# Editing a minibinder against a Nitrosopumilus HEAT repeat protein

The target is a HEAT repeat domain-containing protein from an unclassified Nitrosopumilus.

Target sequence: MAIHESMVPSELHGADPGIPLVTSVLDDADIAVRGDAFAALVSNENDIAHVLTGCLGSPSSNVRACAILILANRGDCRDIDRILLLEGDPSPAVRECVAGAIGYLGVRDRQDVLVRLLADAHIGVRKGAARALLALRCVTGLSGVMGGDAEMDSLLRELGVVCGDPKA

Starting binder: MSKGLLKVFLKDLKKLKEKAKKEGASDEVISLIDEAISLIEDILKSDDEEENKKKLKEVKELIEKIEKKVYIAFNLDILKFFLN

Every structure and outcome here is a model's prediction, and none has been checked by experiment.

## Candidate 1

Q: What does S2N do in the binder's opening loop?

A: S2N is expected to reduce affinity, so the starting design remains the template. Ser2 hydrogen-bonds to the target's Asp36 and rests against its His4. Asn2 touches the target's Gly35 instead, the binder shifts, and its Met1 loses backbone hydrogen bonds to the target's N-terminus. Serine's short hydroxyl side chain seems better placed to reach the aspartate.

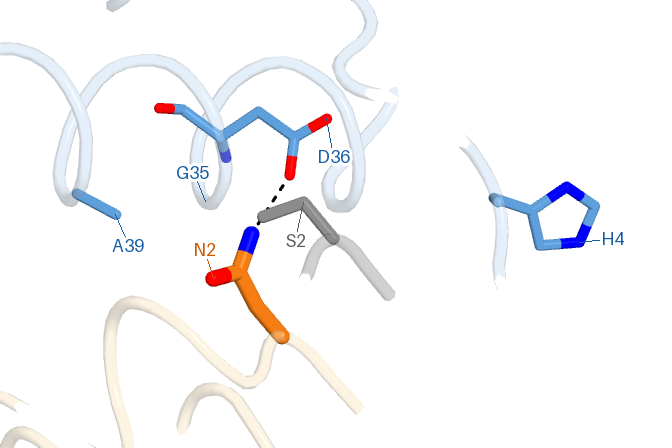
S2N near target His4, Gly35 and Asp36, with the old side chain gray, the new one orange and target residues blue. Here and below, any dashes link polar atoms that lie close in one sampled model; the text counts only contacts that most of the models share.

## Candidate 2

Q: How does L56M fare in the third helix?

A: L56M is expected to leave affinity about the same and is not kept. Leu56 grazes the target's Met1 and Ile3, while Met56 settles against that Met1. Trading one hydrophobic side chain for another beside the target's tail appears to matter little.

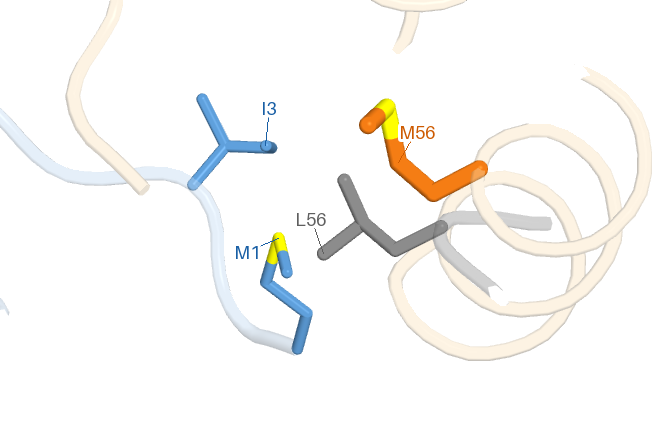
L56M beside target Met1 and Ile3.

## Candidate 3

Q: What follows from G4A in the first helix?

A: G4A is expected to enhance affinity and becomes the template. Gly4 only brushes the target's Ala39, and Ala4 lightly touches both Ala39 and Asp36. The binder shifts, losing its Met1 contacts with the target's Ala2, Ile3 and His4, while binder Glu67 meets target Arg131. With so little new contact from the methyl group, the benefit may come from alanine's stronger preference for a helix.

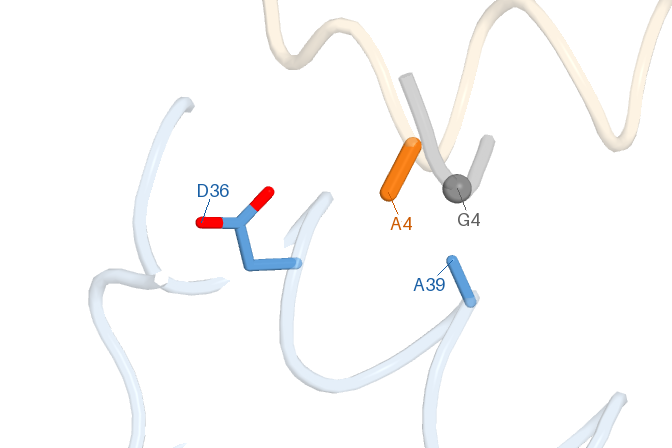
G4A next to target Asp36 and Ala39.

## Candidate 4

Q: What happens with a hydrophobic residue at position 2, S2L?

A: S2L is expected to reduce affinity sharply. In this template, Ser2 hydrogen-bonds to both the side chain and the backbone of target Asp36. Leucine can do neither and lies against the target's Ile31 as the binder moves. As with asparagine, losing the link to Asp36 is the likely cost.

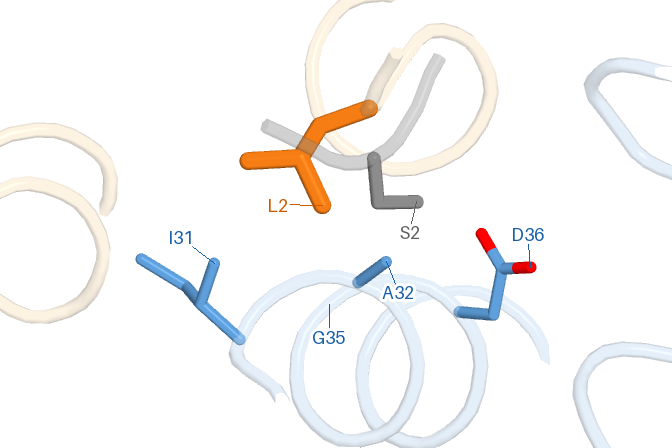
S2L among target Ile31, Gly35 and Asp36.

## Candidate 5

Q: How does the pair S2I/L5F perform?

A: A large reduction in affinity is expected from S2I/L5F, and no reliable bound arrangement emerges. Isoleucine lacks the hydroxyl that bonds to target Asp36, and phenylalanine adds bulk where Leu5 meets target Gly35 and Phe38. Either could be responsible, and this candidate cannot separate them.

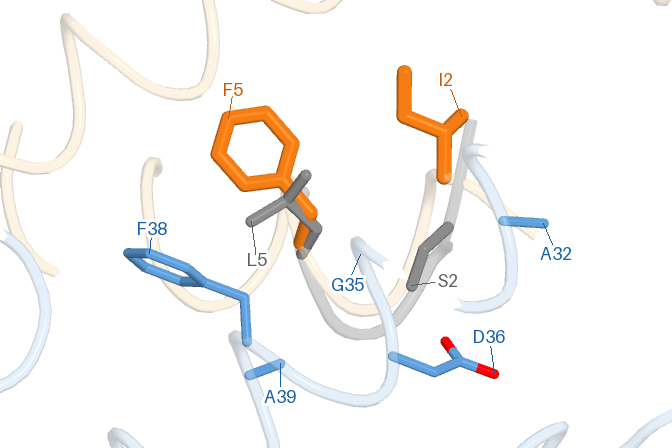
S2I/L5F laid onto the earlier design's pose, near target Gly35, Asp36 and Phe38.

## Candidate 6

Q: What does A4V change?

A: A4V is expected to reduce affinity greatly. Val4 presses on the target's Ala39, which Ala4 only skims, but the binder shifts and its Leu5 leaves target Phe38. Valine branches right next to the backbone, which suits helices poorly and may be awkward this close to the target.

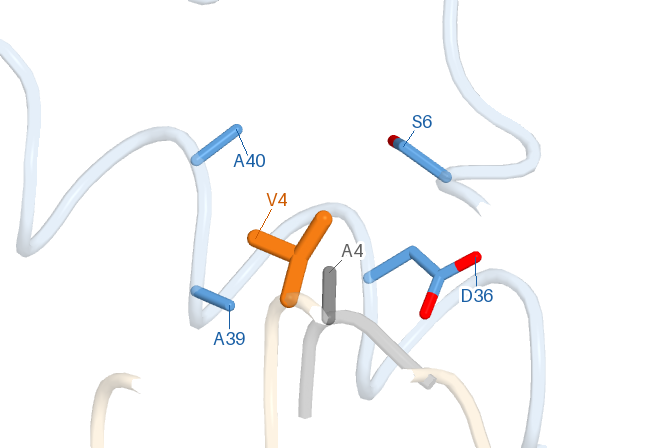
A4V facing target Asp36, Ala39 and Ala40.

## Candidate 7

Q: What is the effect of E23Q, late in the first helix?

A: E23Q is expected to reduce affinity. Glu23 forms a salt bridge with Arg137 in a target loop, whereas neutral Gln23 hardly reaches it. Since the side chains are similar in shape, the missing charge is a plausible cause.

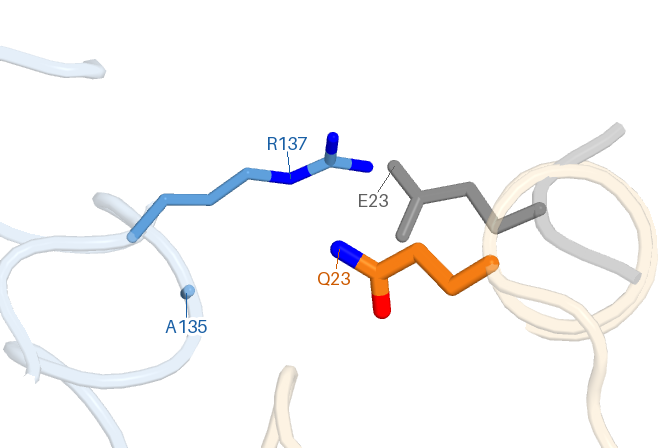
E23Q near target Ala135 and Arg137.

## Candidate 8

Q: How does I72H play out in the loop before the fourth helix?

A: With I72H, affinity is expected to hold roughly steady, and the template stays. Ile72 has no lasting contact with the target, while the His72 ring lies against target Ala135. Elsewhere, binder Phe74 gains target Ala101 and binder Leu5 loses target Phe38, so gains and losses may cancel.

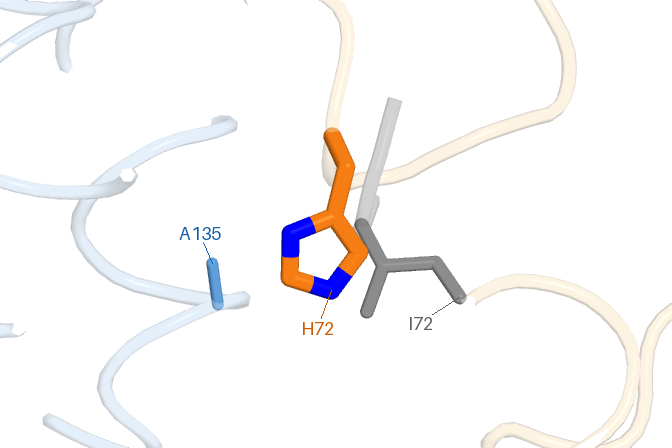
I72H beside target Ala135.

## Candidate 9

Q: What comes of reversing a charge in that loop with K69E?

A: K69E is expected to reduce affinity. Lys69 lightly touches the target's Leu159, but Glu69 makes no stable contact and the binder shifts. The target's neighboring Glu158 could repel the new negative charge.

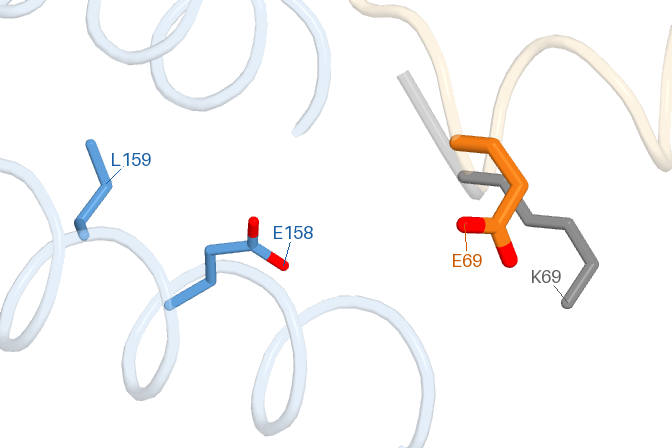
K69E near target Glu158 and Leu159.

## Candidate 10

Q: What do I72H/D77M do together?

A: I72H/D77M is expected to enhance affinity, and both edits enter the template. His72 again meets target Ala135. In the fourth helix, Asp77 only grazes target Leu69 and Gly100, while Met77 fits against Leu69, Glu96 and Cys97. Because I72H alone changes little, D77M probably drives the gain, replacing an acid with a hydrophobic chain on a largely nonpolar patch beside a target glutamate. The salt bridge from binder Glu23 to target Arg137 disappears, so it is evidently dispensable here.

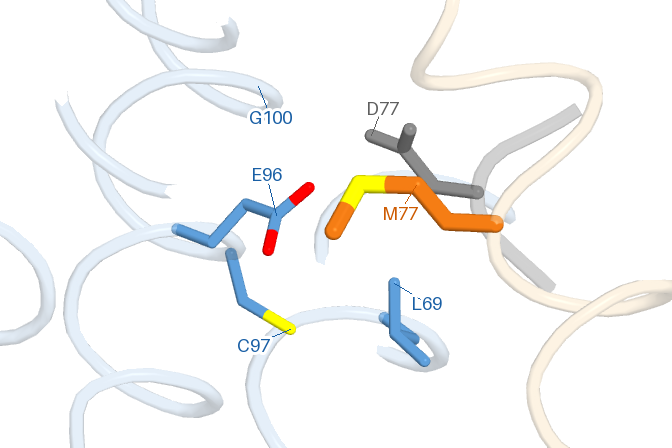
D77M among target Leu69, Glu96, Cys97 and Gly100.

## Candidate 11

Q: How does N75L fare in the fourth helix?

A: Enhanced affinity is expected from N75L, which joins the template. Asn75 and Leu75 both lie against the target's Tyr104, but leucine offers the aromatic ring a nonpolar surface and also favors a helix. Either property could explain the gain, which comes even though binder Glu67 loses its salt bridge to target Arg131.

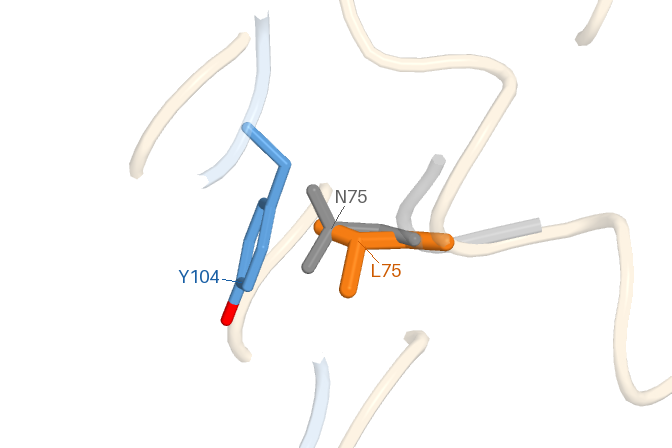
N75L against target Tyr104.

## Candidate 12

Q: What does an aromatic ring at position 69, K69Y, bring?

A: K69Y is expected to reduce affinity substantially. Lys69 now forms a salt bridge with target Glu158, and Tyr69 finds no steady partner. The binder's Lys15 and Lys19 also lose touch with target Tyr104. Together with K69E, this suggests that a positive charge suits the position.

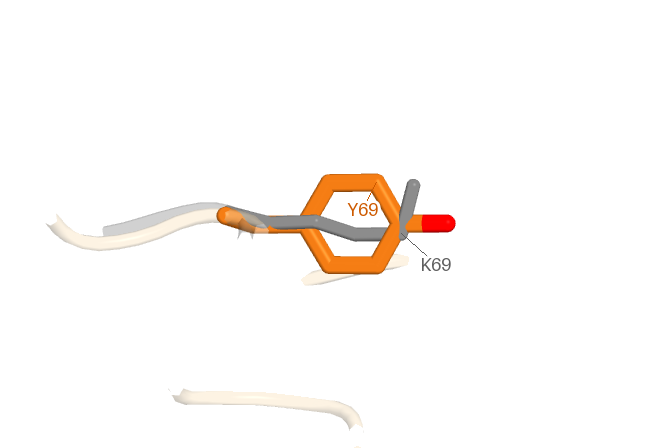
K69Y, with the old binder laid onto the new pose and no target residue close enough to draw.

## Candidate 13

Q: What about the charge reversal K19E in the first helix?

A: K19E is expected to make little difference to affinity and is left out. Lys19 leans on target Tyr104, while Glu19 makes no lasting contact. Binder Lys15 loses its hydrogen bond to that tyrosine as binder Lys11 gains one to target Asn73. These lysine contacts with Tyr104 therefore look optional.

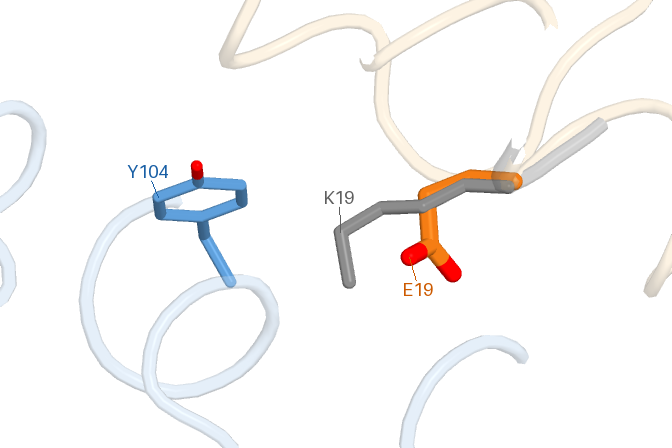
K19E near target Tyr104.

## Candidate 14

Q: What results from combining L5T/E49M?

A: L5T/E49M is expected to reduce affinity by a wide margin. Leu5 covers target Gly35 and Ala39, whereas Thr5 hydrogen-bonds to the Gly35 backbone and gives up Ala39. In the third helix, Met49 loses the contact that Glu49 makes with target Ala2. Binder Val8 also leaves target Val42, and binder Met77 leaves target Leu69. Weaker hydrophobic packing is a plausible cause, but neither edit is tested alone.

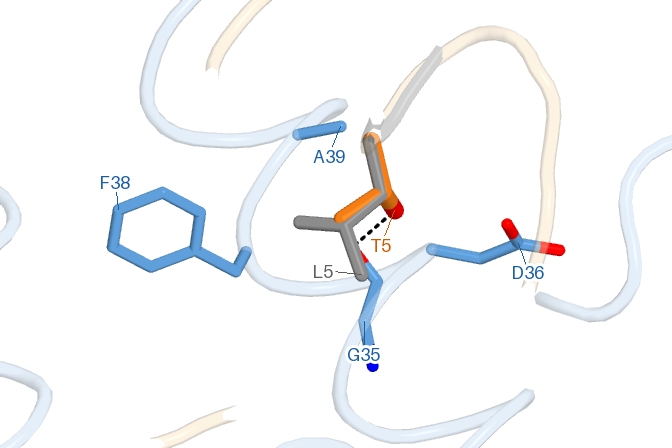
L5T beside target Gly35, Phe38 and Ala39.

## Candidate 15

Q: What does I78P do within the fourth helix?

A: I78P is expected to enhance affinity and is carried into the template. Ile78 touches target Phe38, Leu69 and Asn73. Pro78 keeps only Phe38, while binder Phe74 gains target Cys97. Proline usually disrupts helices, and these contacts do not readily explain the result, though its compact ring might let this segment sit differently.

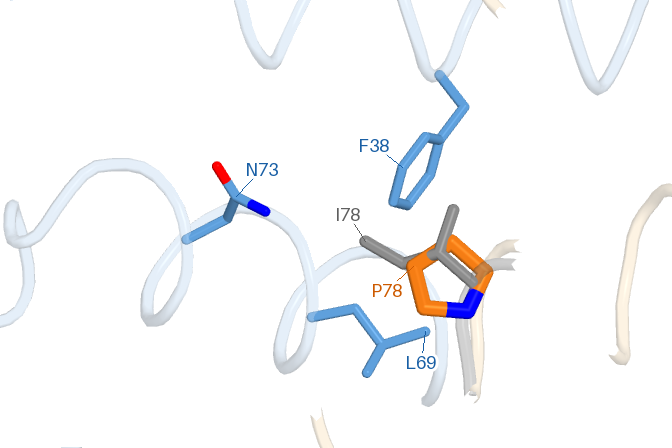
I78P near target Phe38, Leu69 and Asn73.

## Candidate 16

Q: How does M77L compare with the template?

A: No real change in affinity is expected from M77L, so methionine stays. Leu77 touches the same target residues as Met77, namely Leu69, Glu96 and Cys97, while binder Phe81 trades target Cys66 for Cys97. The site seems to care more about hydrophobic character than exact shape.

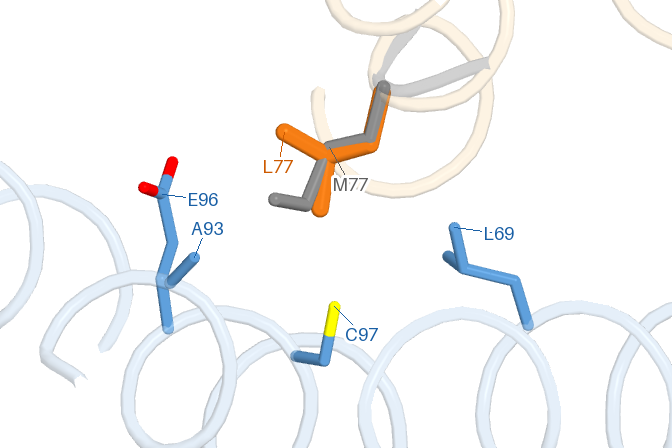
M77L among target Leu69, Glu96 and Cys97.

## Candidate 17

Q: What happens with a long, charged residue at position 4, A4K?

A: A4K is expected to leave affinity essentially unchanged and is not adopted. Ala4 skims target Ala39, while Lys4 reaches to target His13. Like alanine, and unlike glycine or valine, lysine sits comfortably in a helix. That suggests helix preference and a lack of branching matter more here than length.

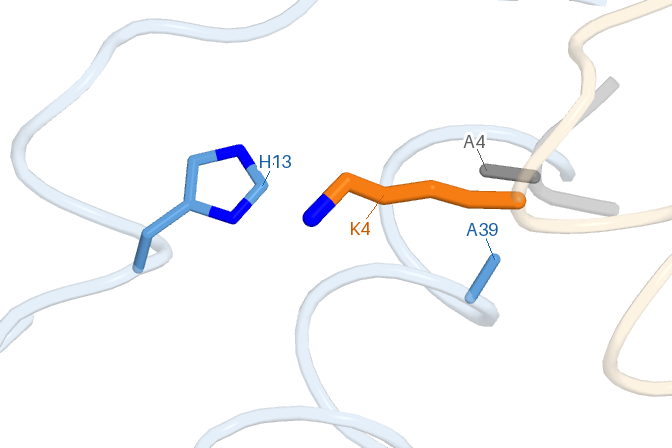
A4K near target His13 and Ala39.

## Candidate 18

Q: What is the effect of F74R in the fourth helix?

A: F74R is expected to give about the same affinity, and phenylalanine is retained. Phe74 nestles among target Leu69, Ala72, Cys97, Gly100, Ala101 and Tyr104. Arg74 stays against Gly100 and Tyr104 and hydrogen-bonds to the target's Asn73 and Leu69 backbone. These polar bonds may offset the lost hydrophobic contact.

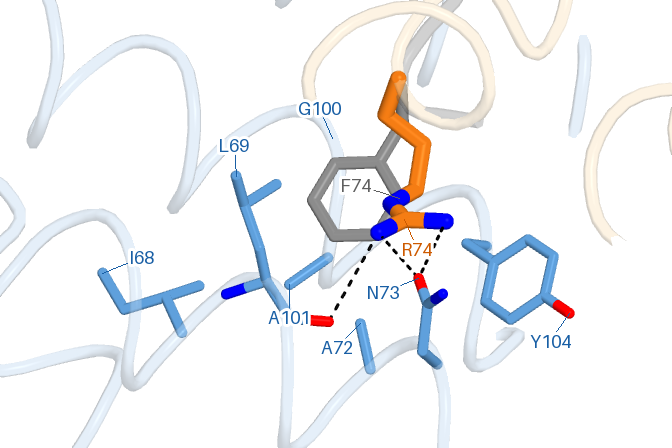
F74R among target Leu69, Asn73, Gly100 and Tyr104.

## What this target wants from a binder

The best design is candidate 15, which carries G4A/I72H/N75L/D77M/I78P. It is expected to bind much more strongly than the start, and its interface is modelled with confidence.

Final binder: MSKALLKVFLKDLKKLKEKAKKEGASDEVISLIDEAISLIEDILKSDDEEENKKKLKEVKELIEKIEKKVYHAFLLMPLKFFLN

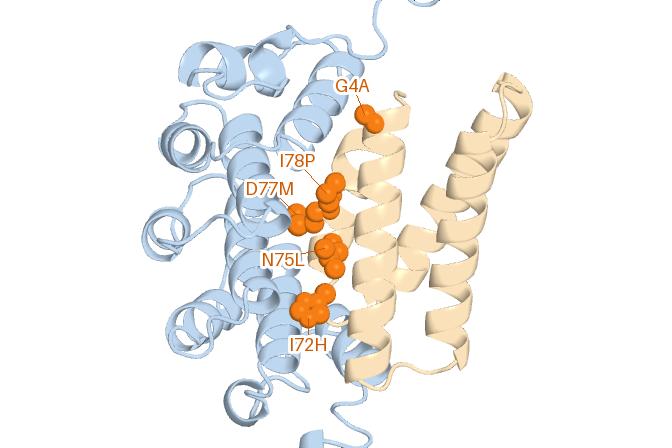
The final complex, with the target pale blue, the binder pale orange and side chains that differ from the start as orange spheres.

The predictions favor a mostly hydrophobic fourth helix. They prefer leucine at binder position 75 against target Tyr104, methionine or leucine at 77 against target Leu69 and Cys97, and, for unclear reasons, proline at 78 against target Phe38. Position 74 accepts phenylalanine or a hydrogen-bonding arginine. Binder Phe81 and Phe82 extend this face toward target Cys66 and Phe38, and binder Tyr71 meets target Leu134, though none of them is varied.

In the first helix, binder Leu5 and Val8 cover the target's surface from Gly35 to Val42, and position 4 does best with a helix-friendly residue such as alanine or lysine. The favored polar anchors are binder Ser2 with target Asp36 and binder Lys69 with target Glu158. Positions 19, 56 and 72 appear more forgiving.

The predictions argue against larger residues at binder position 2, glycine or valine at 4, aspartate at 77, and removing the positive charge at 69. Leu5 is also best left alone, although it is only changed alongside other edits.